# Designing a minibinder for a sea lamprey B30.2/SPRY domain

The starting design is a helical minibinder of 67 residues, set against a B30.2/SPRY domain-containing protein from *Petromyzon marinus*.

Starting design: SLSKEDKLRLMLRKNIPGISEGQVEETVAAYRKSEDAAMRAVIKAAKENGEDPRKLSPAFIQFVVDN

Target: CSPTLNPNSAHRQLQISADLSTVTWNQTAQPYSDHAERFEWWPIVLCFENFSSGDHYWEVDVTGSTTTKWSFALRKSCRVATTGRWTFNEVSWSLKKWDDYKAVHNETETKLTVRDAPKRVGVHVDWEAGVLSFYSADSMSLLHRVSSYKTGFLHPTFWLAGNTQGHLQTV

This is the structural model for those sequences.
């Protein structure tokens, strides 16, 4: 089941669609009210879901973000504070797309070989095994696997910004 | 061409009126450690100069996106 975006957590440059499936970055900040869950520095939105058991798979359509920069992360704990970057890393594991693709954890970046830019990115969590995998869902080819994260709640998060408007959509 | 550190210095001077050179260099030193450390230093410098740190967020994000 696809994760649901939490609009109360969204940075002011992120617009969340009414069905809570699409995050759009816009250079113009939105006039959101203050909220304890809202990121005020990094362009991040959290999902409502926290995973603490089982096997989970979802996909993110990235065709609307080819000119933007984005990162998908699983965070071990949800920070209420107004700060957080995906590279604040002992609590997160992420797939990052700038000009190239990188896996990021604990501020360590691992460059990935990606032959063709995916239209959809698949994310698989096997919580009991401690395995997180990112796929090009177009071919189901593995982009990156993390096999040693520790237990706890895993909270899907999105980081999105660029020079022009772009979006990411959970499928 | 400008280094990432020089681009950070320019962003700070442009966006935080009255920022001291000490504050600038403190922020650059924090950036050498991590982007999160830089973020905390920028927030501190903005507050010390009477600026709302949330207004600096887009400029800092753009600096990160560009470098």

Every complex described here is a computed model, and every outcome a prediction rather than a measurement.

The binder lays helices 3 and 4 across a target loop bearing W41 and W42. Binder residues M39 and F60 touch both tryptophans, while I43 meets W41 and V64 meets W42. Early in helix 4, R54 forms a salt bridge with target D34. Farther along, Q62 hydrogen-bonds to target N163, and V65 rests against target K69, A161 and G162.

Each trial makes a mutation in the template, meaning the best design so far, and is judged against it.

## Helix 4 and the target's loops

What happens with S57A, which removes a hydroxyl from helix 4?

The design comes out far ahead in the prediction. Serine hydrogen-bonds to target H11 and the backbone of W41; alanine gives up those bonds but stays against W41. Binder P53 and R54 now reach that tryptophan as binder V42 and L56 leave it, and binder I61 meets target W42. A small, nonpolar, helix-favoring residue probably seats better here. S57A enters the template.

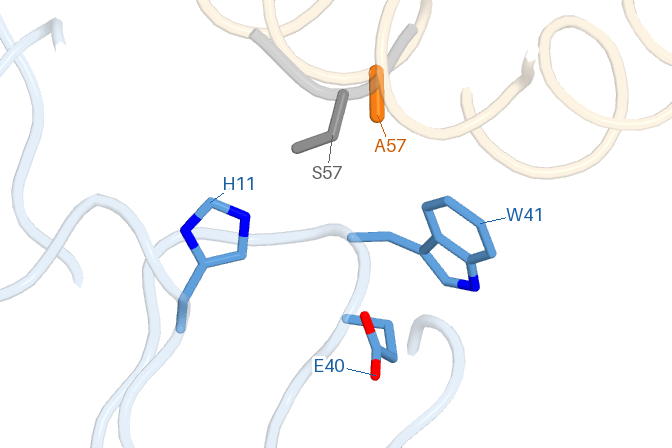
S57A beside target H11, E40 and W41, with the old side chain gray, the new one orange and target residues blue. The close-ups each come from a single predicted structure, whose polar contacts are dashed; a bond that most other predictions lack is treated as absent in the text.

How does P58R, at the next position, fare?

It is predicted to bind better. Proline only grazes target Q13, whereas arginine lies along Q13 and A29, and binder I61 gains contact with target W25. The longer reach may help, as may removing proline's constraint on the helix. The template now carries S57A/P58R.

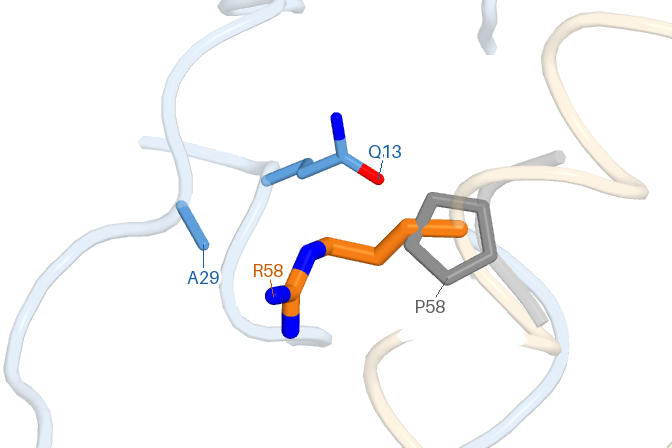
P58R with target Q13 and A29.

Does V64I, near the end of helix 4, make a difference?

The prediction is about level, so the template keeps valine. Either side chain leans on target W42, and the added carbon finds no new partner.

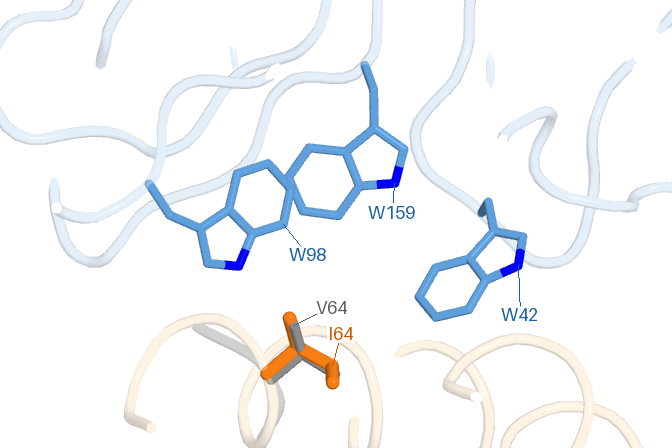
V64I near target W42, W98 and W159.

## Helix 2 and the helix 3 face

What does the same substitution do in helix 2, as V24I?

Predicted binding hardly moves, and the mutation is set aside. Neither residue makes lasting contact with the target, which likely explains the indifference.

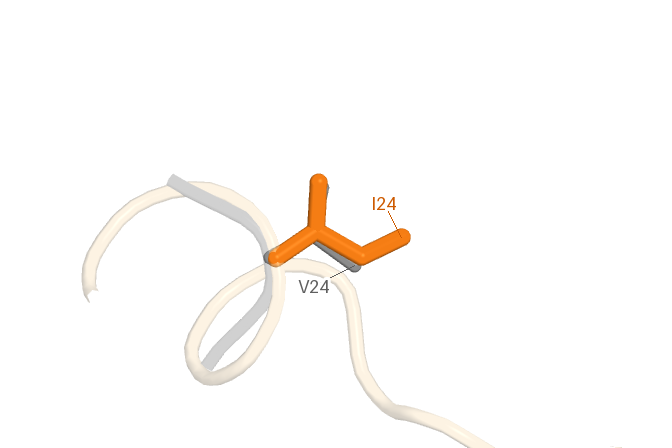
V24I, with no target residue near enough to draw.

What follows from M39L in helix 3?

This design falls far behind in the prediction. Leucine still touches target W41 and W42, as methionine does, but helix 4 loses contacts: R54 with target D34, R58 with target A29, and I61 with target W25. Flexible, unbranched methionine may fit the rings in a way that branched leucine cannot without shifting the binder. M39 stays.

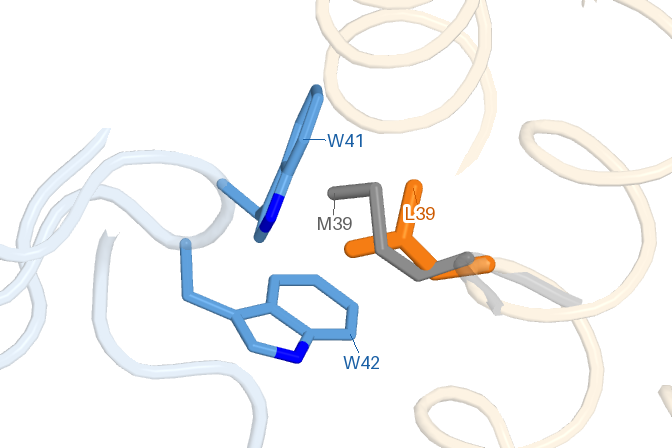
M39L against target W41 and W42.

## The ends of helix 4

How does the design respond to D66G, which removes a side chain near the C-terminus?

It comes out about even, leaving the template unchanged. The aspartate's hydrogen bond to target N163 disappears, as does binder R54's salt bridge to target D34. Meanwhile, binder Q62 switches from target N163 to the backbone of G162, and binder V65 settles against target K69 and W159. These gains may offset the losses.

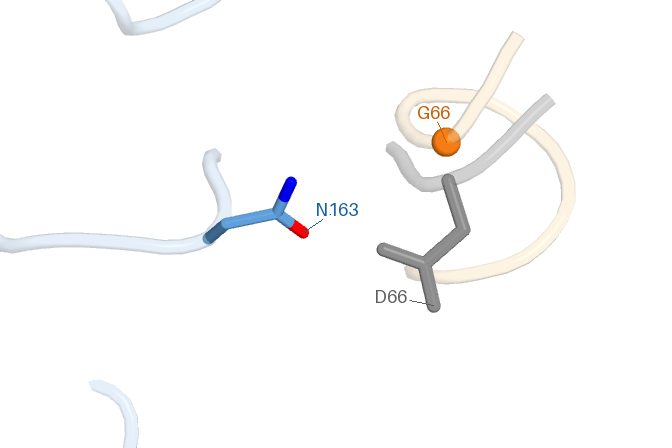
D66G next to target N163.

And P53A, at the other end of the helix?

Binding is predicted to be much the same, and proline is retained. Alanine touches target W41 just as proline does, suggesting that this contact needs only a compact nonpolar group.

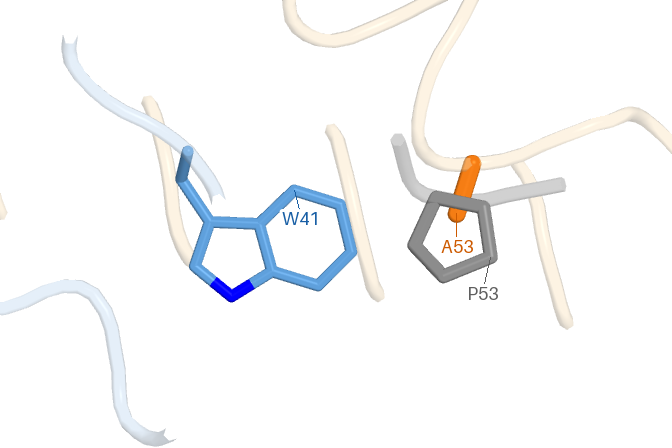
P53A alongside target W41.

## Around target W41, E40 and D34

What comes of I43F, which puts an aromatic ring on helix 3?

The mutant is predicted to bind far worse and is dropped. Both residues contact target W41 and nothing else changes partners, so the contacts do not explain the result. The rigid ring may simply be too bulky.

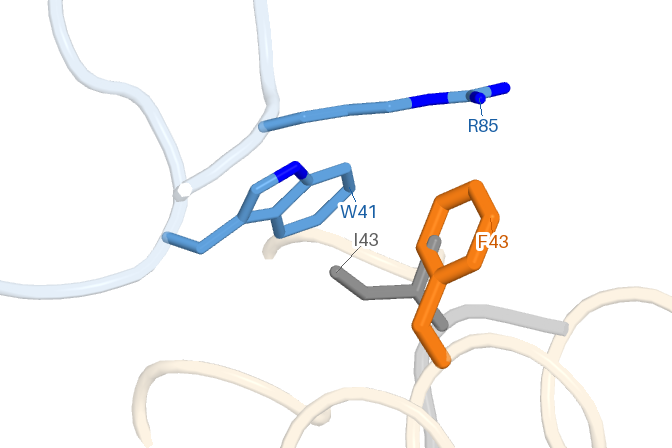
I43F with target W41 and R85.

How does R54K, exchanging one positive side chain for another in helix 4, turn out?

It comes out behind in the prediction. In the template, arginine forms salt bridges with target D34 and E40, despite the nearby positive charge of target R12. Lysine remains near R12, keeps E40 and touches W41, but loses D34; binder R58 also leaves target A29. Arginine's broad charged group probably spans the acidic residues more easily, and it is kept.

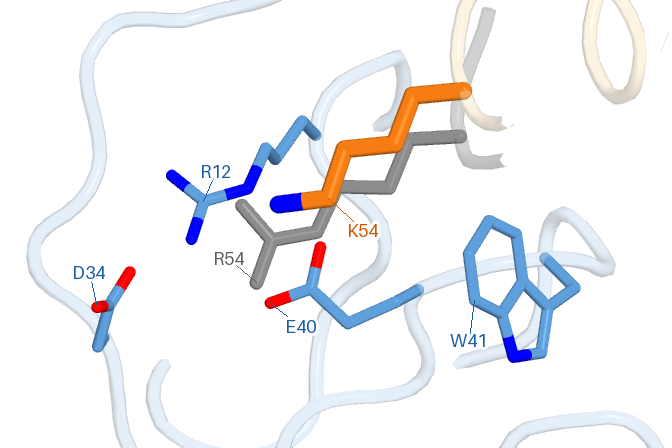
R54K among target R12, D34, E40 and W41.

What about the neutral, polar side chain of R54N?

Predicted binding is worse, so R54 remains. Asparagine merely brushes target E40 and W41, and binder R58 again loses target A29. Escaping repulsion from target R12 apparently does not repay the loss of the salt bridges.

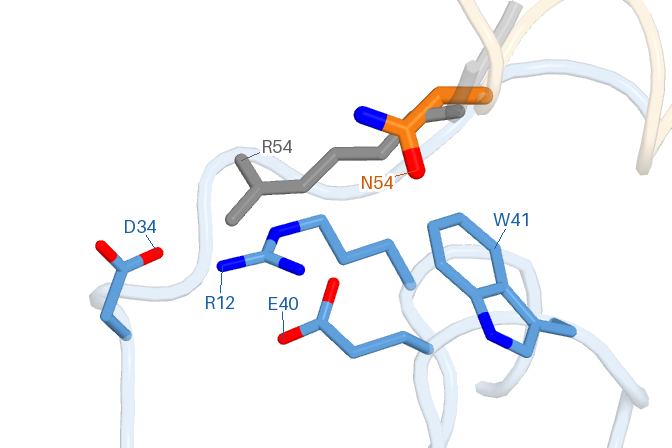
R54N and the surrounding target residues R12, D34, E40 and W41.

## Helix 4 and the region near target W159

Where does V65I, late in helix 4, leave the design?

Behind the template in the prediction, so valine stays. Valine sits against target A161 and G162, with its backbone hydrogen-bonded to target K69. Isoleucine adds side-chain contact with target K69 and W159 but lacks that bond, while binder R58 and I61 part from target A29 and W25, respectively. The extra bulk may nudge the helix out of place.

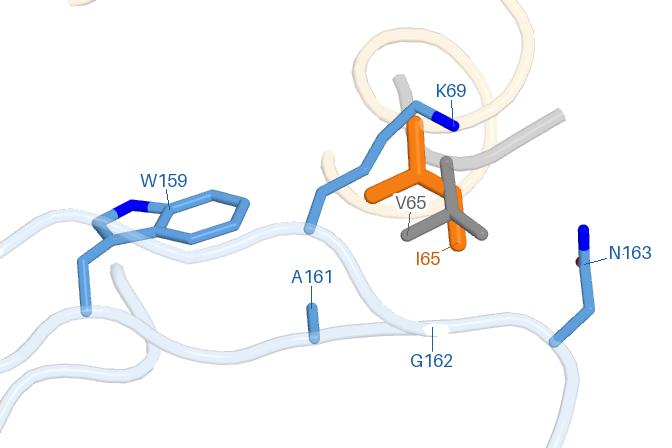
V65I with target K69, W159, A161, G162 and N163.

What is the effect of V64Y, one residue earlier?

The prediction shows no real change, and tyrosine is not adopted. It trades valine's contact with target W42 for target W98 and W159. This position seems to have room for a larger residue, with one aromatic surface serving about as well as another.

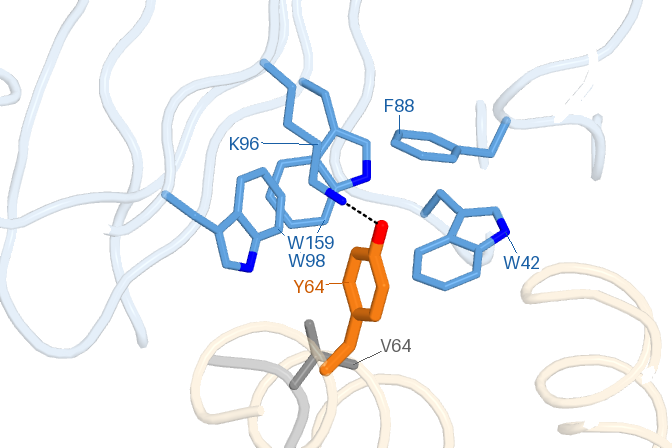
V64Y amid target W42, F88, K96, W98 and W159.

## The loops bearing target Q13 and E40

How does R58H compare with the template?

The two are predicted to bind about equally, and arginine remains. Histidine keeps the contact with target Q13 but not A29. The earlier gain at this position therefore probably reflects reaching Q13 or replacing proline, more than anything unique to arginine.

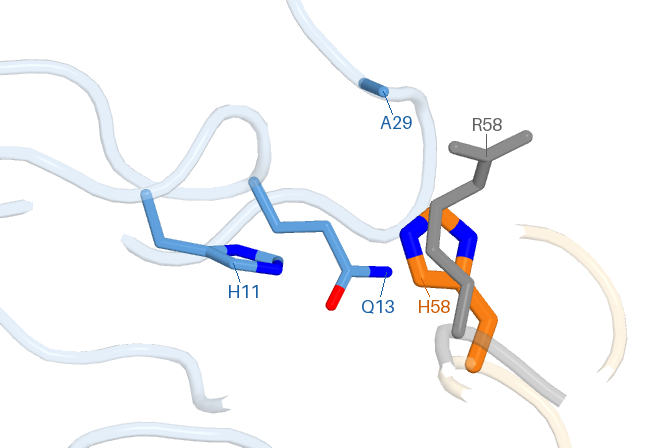
R58H near target H11, Q13 and A29.

What happens when A57K introduces a long, charged side chain?

The design lands far behind in the prediction. Alanine nestles against target W41, whereas lysine only skims E40 and W41, forming no salt bridge. Binder P53 loses target W41, and binder R54 loses target D34. Taken with the serine result, this suggests a tight site suited to something small and nonpolar. A57 is kept.

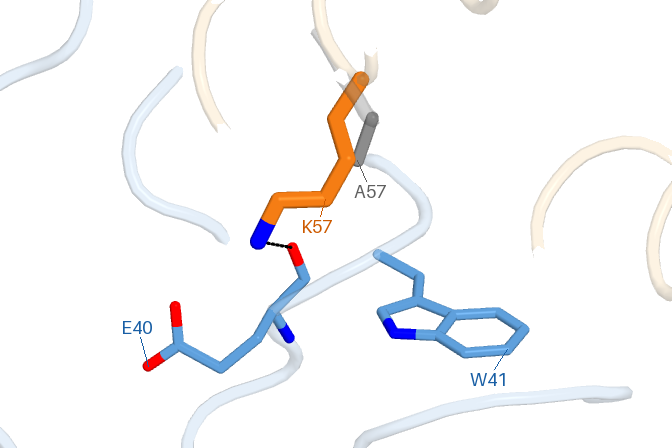
A57K beside target E40 and W41.

How does a hydrophobic residue do in R54I?

It is predicted to bind far worse and is discarded. Isoleucine makes only glancing contact with target E40, the arginine's salt bridges vanish, and binder R58 leaves target A29. A new salt bridge from binder E35 to target K96 does not make up the difference. Isoleucine may cost more than lysine or asparagine because it offers these charged surroundings no polar group.

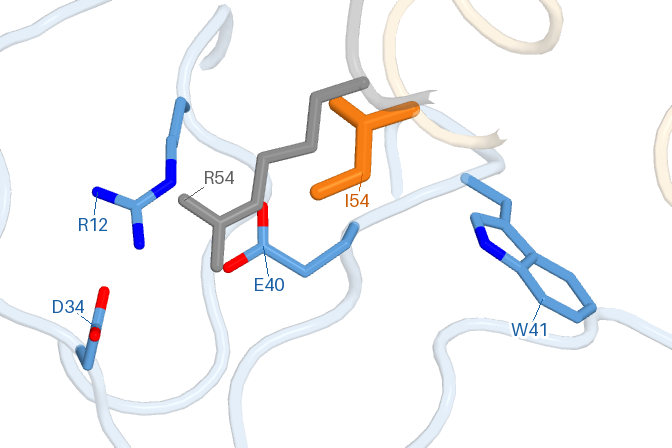
R54I with target R12, D34, E40 and W41.

## Helix 3 beside target W41

What does shortening a side chain with I43V do?

The prediction stays roughly where it was, and the template keeps isoleucine. Valine preserves the contact with target W41. Set beside phenylalanine, this suggests that the position tolerates a little less bulk far more readily than a large ring.

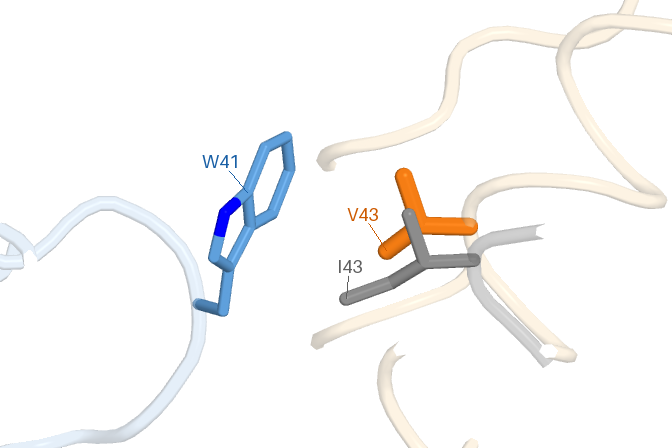
I43V against target W41.

And K47R, a turn farther along helix 3?

It comes out neither ahead nor behind in the prediction and is not carried forward. Lysine has no persistent target contact, and arginine scarcely reaches target W41, so the position is probably too peripheral for this exchange to matter.

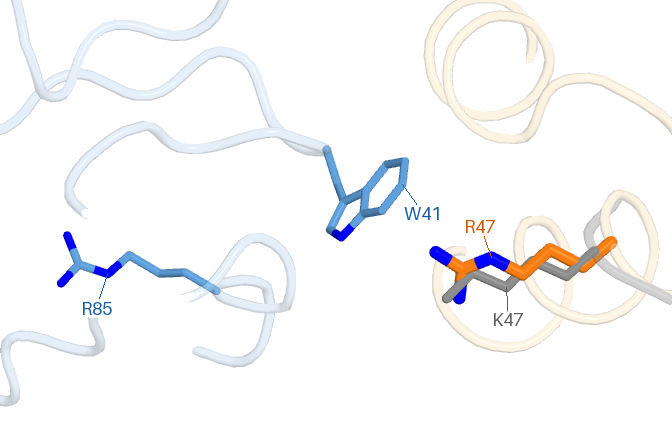
K47R near target W41 and R85.

## The whole interface

The best design is S57A/P58R. It is predicted to bind far better than the starting design, and its interface is modeled with confidence.

Its sequence: SLSKEDKLRLMLRKNIPGISEGQVEETVAAYRKSEDAAMRAVIKAAKENGEDPRKLARAFIQFVVDN

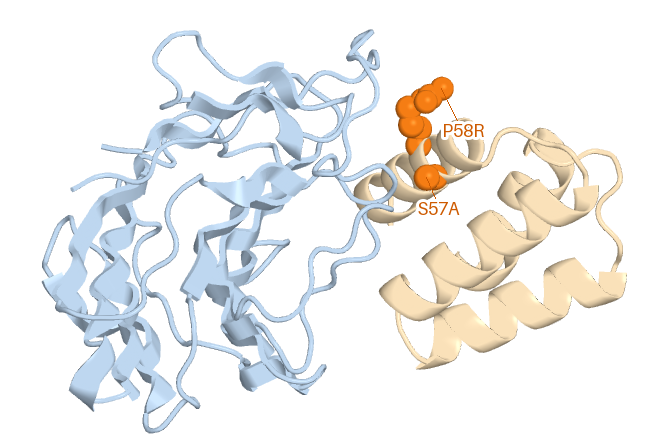
The final complex, with the target pale blue, the binder pale orange and the side chains of S57A/P58R as orange spheres.

The predictions favor a closely fitted nonpolar surface around target W41 and W42, supplied by binder M39, I43, P53, A57, F60, I61 and V64. Among the residues tried, they prefer methionine at 39, isoleucine or valine at 43, and alanine at 57. Positions 53 and 64 are more permissive, while the roles of F60 and I61 rest on modeled contacts alone.

Around that center, the predictions favor arginine at binder position 54 to pair with target D34 and E40, arginine or histidine at 58 to reach target Q13, and valine at 65 against target A161 and G162. Binder Q62 and D66 hydrogen-bond to target N163, though D66 appears dispensable.

The models argue against leucine at 39, phenylalanine at 43, serine or lysine at 57, proline at 58, isoleucine at 65, and replacing R54, especially with isoleucine. On this target, even a chemically conservative mutation can weaken predicted binding while keeping its own partners, so each is best judged across the whole interface.